Researcher: The target is CheW, the bacterial adaptor protein that helps couple chemotaxis receptors to the kinase CheA. What we have may be a single domain of it.
Target sequence: MTEQMLTGKDQIDNILQERARILAKPLDKEDGDGERIEVLSFMLNGEQYAVPMKYVKEVTLLRHLTSLPGTPDFILGIIGIRGRIISVTDLRVFFNLPRKGLSDYNKIIVLSGEGMEFAVLADQVNGVSSQNLSGLTAVPDTIRGIGKEFLSGVFPGPLILINAGAILTHPKLVVKRSDKRGR
The binder is a 67-residue minibinder.
Starting design: SNYLPIFFQDAEAARHFLRAVETGEFDPEVYPRPPDSLRDIIARLATDYELEYRSPDGTIVQFRQRQ
What does the site look like?

Modeller: It is mostly greasy. Target strands offer Ile78, Ile79, Ile85, Ile86 and Met116. Beside them runs a loop from Thr66 to Pro72, and a tail from Pro171 to Arg177 brings Val174 and Val175 along with several positive charges. The binder covers this with its first strand, the loop after it, its second helix and parts of its later strands. Every verdict on binding here rests on computed interface scores, not laboratory data, and the structures are modelled too. "The template" means the best design so far, at first the starting design.

Researcher: Any predicted binding penalty from glutamate in place of Leu4 with isoleucine in place of Pro5, both on the first strand?

Modeller: Yes, a large one, so the template stays. Leu4 packs on target Ile85 and Ile86, and Pro5 on target Met116. The candidate has no confidently modelled pose, so there are no new contacts to compare. A likely reason is that glutamate brings a negative charge to a greasy patch, though the pair doesn't separate the two substitutions.

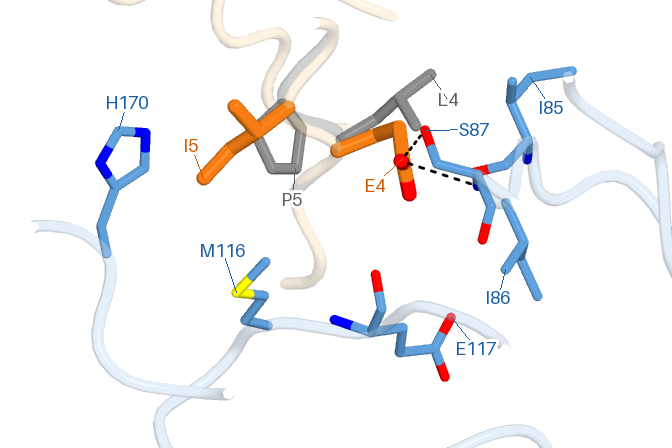
Glutamate in place of Leu4 and isoleucine in place of Pro5, with the old side chains in gray, the new ones in orange and target residues including Ile85, Ile86 and Met116 in blue. In every panel, a dashed line is a polar contact in that particular model; the discussion ignores those that don't recur across predictions.

Researcher: Is the interaction with the target likely to be reinforced by tryptophan in place of Tyr49, on the second strand?

Modeller: No, the prediction is that it's undermined, and the template stands. Tyr49 packs on target Ile85 and its side chain hydrogen-bonds to that residue's backbone. Trp49 packs on Ile85 and Arg84 but loses the hydrogen bond. That loss probably matters more than the added bulk, although the whole pose also shifts.

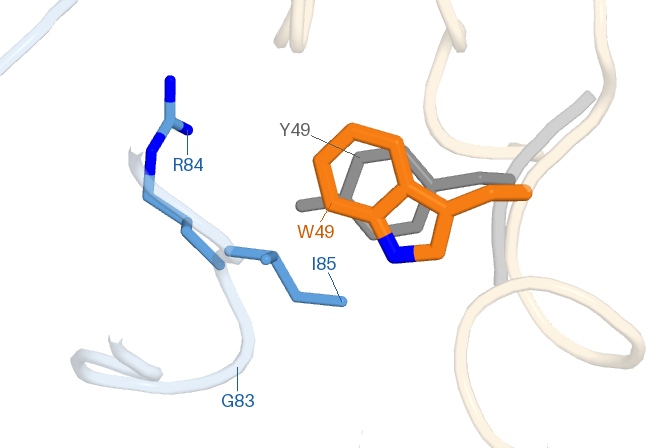
Tryptophan in place of Tyr49, near target Gly83, Arg84 and Ile85.

Researcher: Would lysine in place of Gln9, in the loop after the first strand, tighten or loosen the grip on the target?

Modeller: Tighten it, by prediction, so Lys9 joins the template. The listed contacts don't say why. Both residues pair backbone to backbone with target Gly70 and pack on Gly70, Thr71 and Pro72. The pose shifts a little, but nothing in it accounts for the gain.

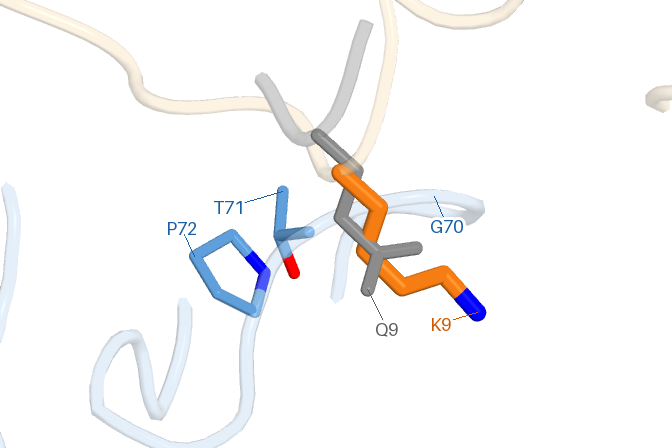
Lysine in place of Gln9, beside target Gly70, Thr71 and Pro72.

Researcher: Any binding penalty expected from glutamine in place of Lys9, together with phenylalanine in place of Tyr53 on the second strand?

Modeller: Yes, a clear one, and the template keeps Lys9 and Tyr53. Position 9 has the same contacts either way, and its part in the loss agrees with the previous comparison, where lysine alone beats glutamine. Tyr53 packs on target Val175, while Phe53 makes no steady contact. That may add to the penalty, but its share isn't isolated.

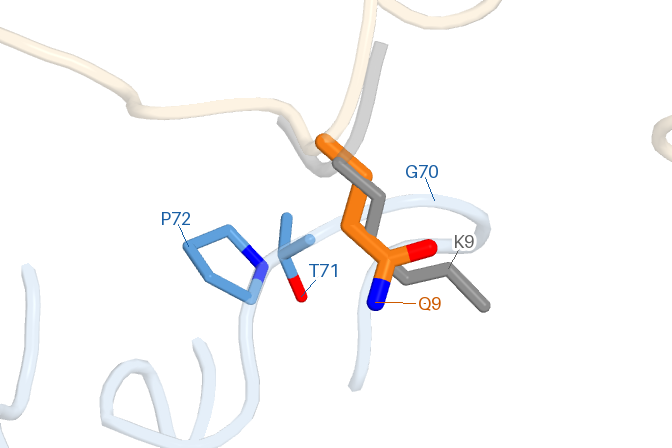
Glutamine in place of Lys9, beside target Gly70, Thr71 and Pro72.

Researcher: Is binding likely to be reinforced by serine in place of Lys9 with phenylalanine in place of Tyr49?

Modeller: No, it's predicted to be badly undermined, so neither is kept. Ser9 keeps the backbone pairing with target Gly70, and its side chain adds hydrogen bonds to the backbone of Gly70 and Thr71, but the packing there goes. Phe49 still packs on target Ile85 without the hydrogen bond Tyr49 makes. Trp49 lacks that bond too and also scores worse, so its loss is a plausible part of the cause.

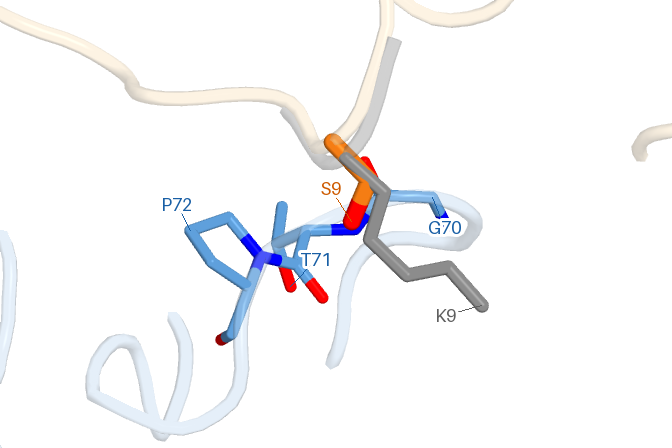
Serine in place of Lys9, beside target Gly70, Thr71 and Pro72.

Researcher: Would methionine in place of Ile41, on the second helix, and arginine in place of Gln62, on the third strand, tighten or loosen the grip?

Modeller: Tighten it, according to the model, and both enter the template. Ile41 packs on target Thr66 and Ile78; Met41 holds those and adds Ile79 and Ile85. Position 62 has only light contact, with Val175 before and with Met116, Leu173 and Val175 after. The longer, greasy methionine looks like the likelier source of the gain, but the pair alone can't prove it.

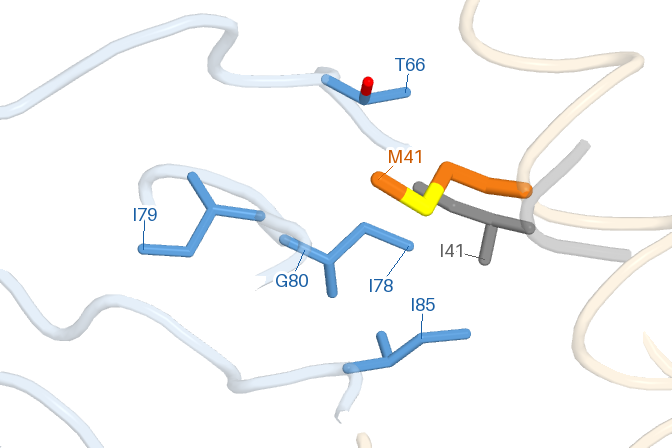
Methionine in place of Ile41, facing target Thr66, Ile78, Ile79, Gly80 and Ile85.

Researcher: Any predicted penalty from asparagine in place of Arg62?

Modeller: None, and no bonus either; the template keeps Arg62. Asn62 still brushes target Met116 and Val175 and only loses a light touch on Leu173. With contacts this slight, there is probably little to lose. It also supports giving Met41 most of the credit for the previous gain.

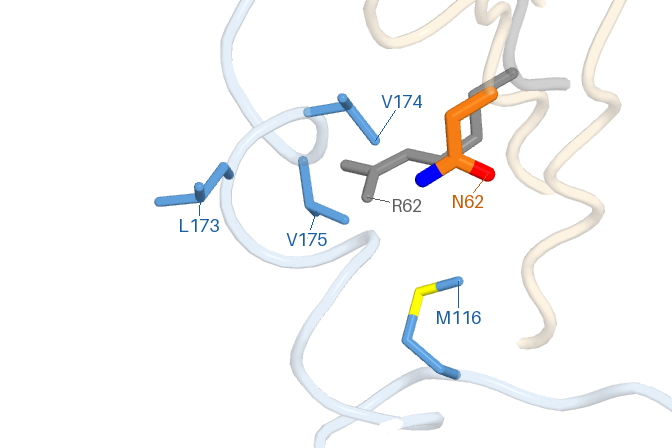
Asparagine in place of Arg62, near target Met116, Leu173, Val174 and Val175.

Researcher: Is the interaction likely to be reinforced by tryptophan in place of Met41?

Modeller: No, the prediction is that it's undermined, and Met41 stays. Yet Trp41 keeps every target contact of Met41, adds packing on Gly80 and gains a hydrogen bond to Thr66. Elsewhere, binder Phe17 loses its packing on target Leu68. The contact list doesn't explain the result; perhaps the larger side chain fits at a cost the contacts don't show.

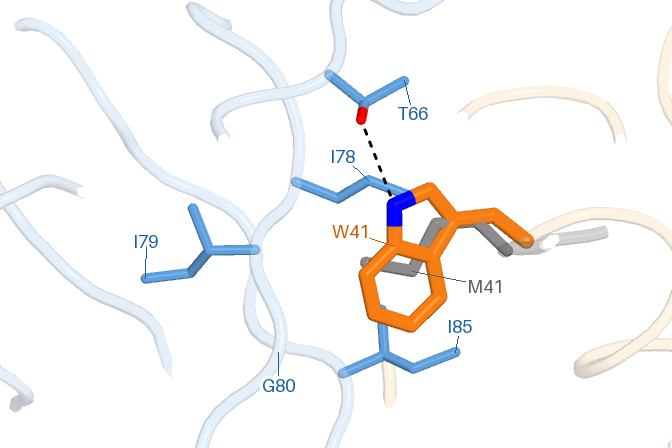
Tryptophan in place of Met41, facing target Thr66, Ile78, Ile79, Gly80 and Ile85.

Researcher: Would serine in place of Glu52, on the second strand, tighten or loosen the grip?

Modeller: Neither, by prediction, so the template is unchanged. Glu52 only grazes target Arg177, and Ser52 doesn't reach it steadily. Opposite charges could attract here, but the contact seems too weak to count for much.

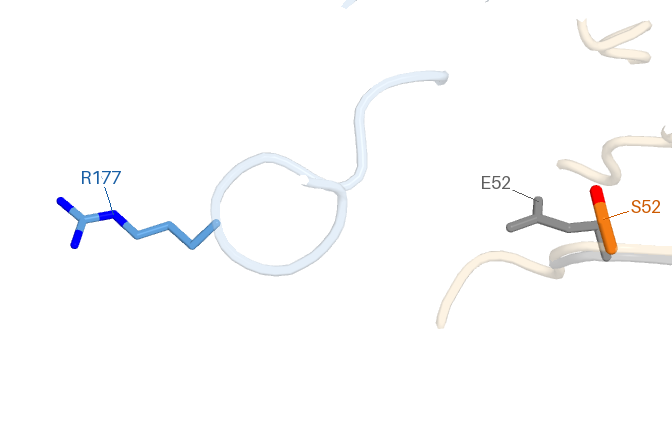
Serine in place of Glu52, near target Arg177.

Researcher: Any binding penalty expected from glutamine in place of Ile6, on the first strand, with threonine in place of Met41?

Modeller: Yes, a clear one, and neither is carried forward. Gln6 still packs on target Leu68. Thr41 keeps Ile78 and Ile85 but gives up Thr66 and Ile79, and binder Phe7 loses target Lys172. Threonine's shorter side chain probably covers the greasy patch less well, though glutamine's share is unknown.

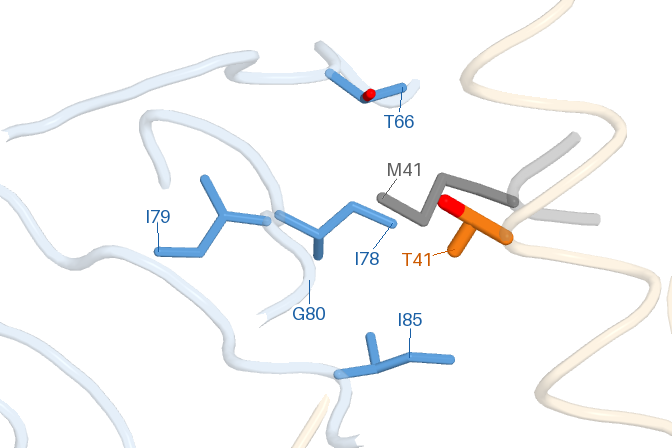
Threonine in place of Met41, facing target Thr66, Ile78, Ile79, Gly80 and Ile85.

Researcher: Is binding likely to be reinforced by glutamine in place of Ser37, on the second helix, and leucine in place of Tyr53?

Modeller: No, it's predicted to stay about as it is, and so does the template. Ser37 packs on target Thr66. Gln37 does more, with hydrogen bonds to Thr66 and to the backbone of His64 and Leu65. Tyr53 packs on target Val175 and Lys176, Leu53 on Val175 and Arg177. The new hydrogen bonds bring no visible gain, and a hidden cost at position 53 can't be excluded.

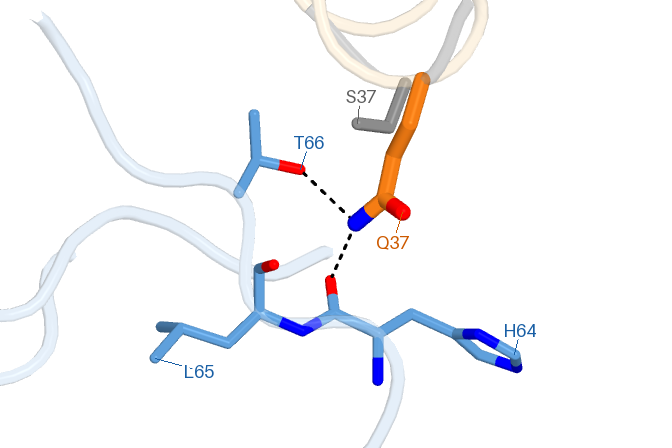
Glutamine in place of Ser37, near target His64, Leu65 and Thr66.

Researcher: Would proline in place of Phe7, on the first strand, and glutamine in place of Glu22, on the first helix, tighten or loosen the grip?

Modeller: Tighten it, by prediction, and both join the template. Phe7 packs on target Pro72, Phe74, Ile75, Lys172 and Leu173; Pro7 keeps only the first three. Position 22 has no steady target contact before or after. Elsewhere, Arg62 now hydrogen-bonds to the backbone of target Val175, while Ser37 loses Thr66. The contacts don't settle why this scores better, and neither substitution is isolated.

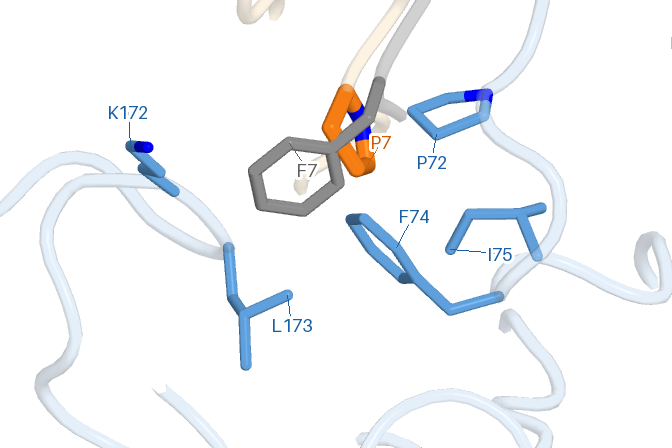
Proline in place of Phe7, near target Pro72, Phe74, Ile75, Lys172 and Leu173.

Researcher: Any predicted penalty from valine in place of Pro5 with valine in place of Ile60, on the third strand?

Modeller: None, and no bonus either, so the template stays put. Pro5 packs on target Val174, and Val5 on Met116 instead. Ile60 packs on target Lys172 and Val175, and Val60 on Val174. One set of greasy contacts replaces another, which may be why the score hardly moves.

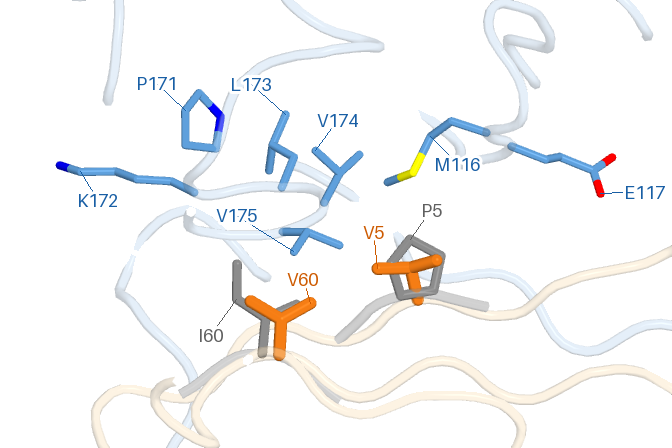
Valine in place of Pro5 and of Ile60, near target residues including Met116, Lys172, Val174 and Val175.

Researcher: Is the interaction likely to be reinforced by threonine in place of Leu4 and aspartate in place of Ala13, on the first helix?

Modeller: No, it's predicted to be severely undermined, and the template keeps Leu4 and Ala13. Leu4 packs on target Ile85, Ile86 and Ser87, and Ala13 on Gly70. Again the model finds no pose it trusts. A more polar side chain at position 4 probably suits the isoleucines poorly, as with Glu4, but aspartate could share the blame.

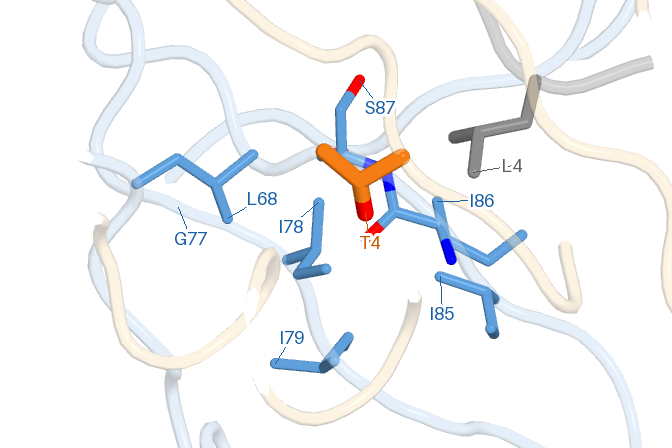
Threonine in place of Leu4, laid onto the earlier design's pose, near target residues including Ile85, Ile86 and Ser87.

Researcher: Would asparagine in place of Arg33, in a loop, tighten or loosen the grip?

Modeller: Neither, by prediction, and Arg33 stays. Neither residue has a steady contact with the target, so losing the positive charge likely matters little here.

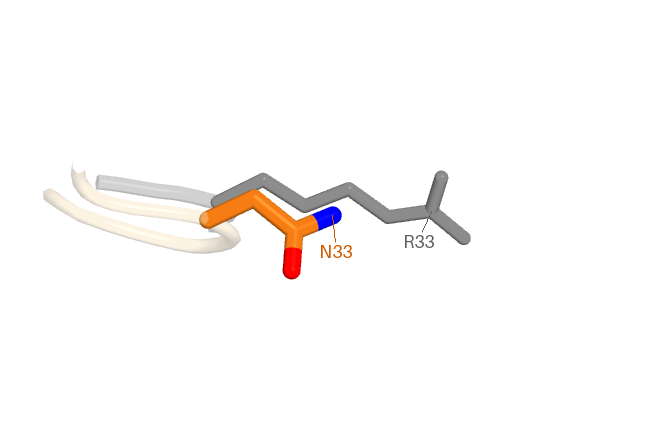
Asparagine in place of Arg33, with no target residue close enough to be drawn.

Researcher: Any binding penalty expected from leucine in place of Pro7 with tryptophan in place of Met41?

Modeller: Yes, a large one, so both are dropped. Leu7 keeps target Pro72 and Phe74 but loses Ile75. Trp41 again gains Gly80 and a hydrogen bond to Thr66, and Ser37 regains contact with Thr66. Trp41 alone also scores worse, on an earlier template. Leu7 may deepen the loss, but that is only an inference.

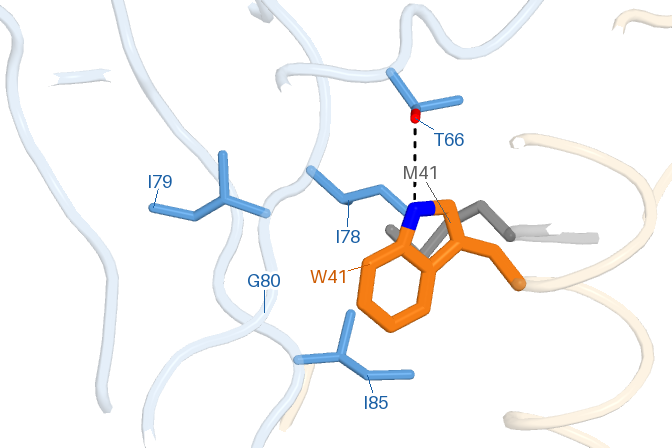
Tryptophan in place of Met41, in the candidate that also has Leu7, facing target Thr66, Ile78, Ile79, Gly80 and Ile85.

Researcher: Is binding likely to be reinforced by asparagine in place of Pro5 and aspartate in place of Glu52?

Modeller: Yes, likely reinforced, and both enter the template. Pro5 packs on target Val174. Asn5 keeps that, adds Met116, and its side chain hydrogen-bonds to the backbone of Val175. Binder Asn2 also gains a hydrogen bond to target Ser112. Glu52 has a salt bridge with Arg177, which the shorter Asp52 reduces to a light touch. The new polar contacts are the likelier source of the gain, though the substitutions aren't separated.

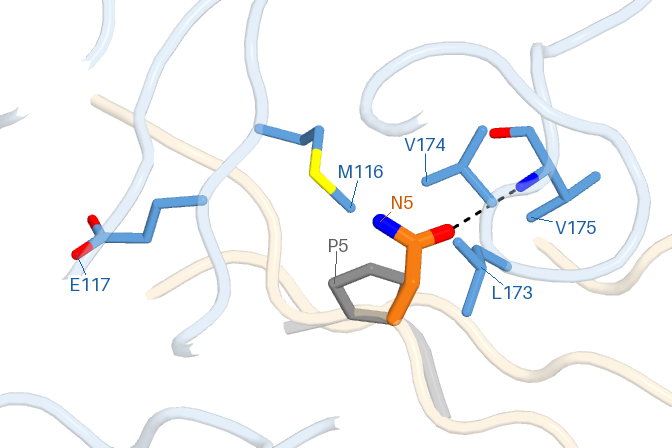
Asparagine in place of Pro5, near target Met116, Glu117, Leu173, Val174 and Val175.

Researcher: Which design comes out best overall?

Modeller: This latest template, predicted to bind far better than the starting design. It carries Asn5, Pro7, Lys9, Gln22, Met41, Asp52 and Arg62.
Final design: SNYLNIPFKDAEAARHFLRAVQTGEFDPEVYPRPPDSLRDMIARLATDYELDYRSPDGTIVRFRQRQ

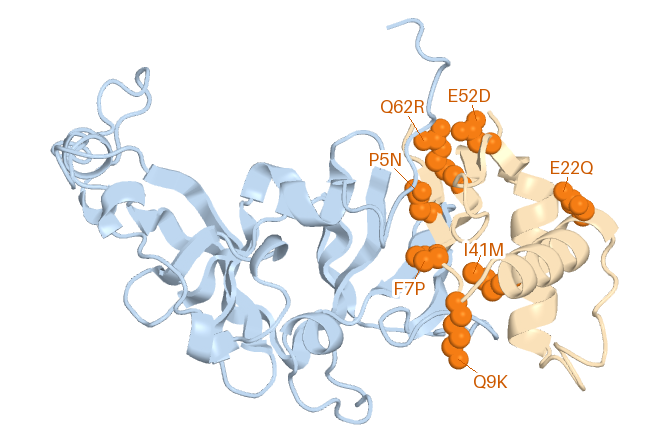
The whole final complex, with the target in pale blue, the binder in pale orange and the side chains that differ from the start as orange spheres.

Researcher: So what does this target want from a binder?

Modeller: The predictions favor a greasy core with a few well-placed polar contacts. At position 4, leucine suits target Ile85 and Ile86; both candidates with a more polar residue there fail badly, though each carries a second substitution. Position 41 favors methionine, long and greasy, over tryptophan, and probably over isoleucine and threonine. Position 49 favors tyrosine, which pairs packing on Ile85 with a hydrogen bond to its backbone.

Position 9 favors lysine over glutamine, for reasons the contacts don't reveal. Asparagine at 5 and proline at 7 look favorable, but each arrives with a partner. Positions 33 and 62 tolerate asparagine, and 52 tolerates serine, so they offer less leverage. The things to avoid are charge or added polarity against the isoleucines, giving up Tyr49's hydrogen bond, and assuming that more contacts mean a better score: Trp41 gains contacts and still loses ground.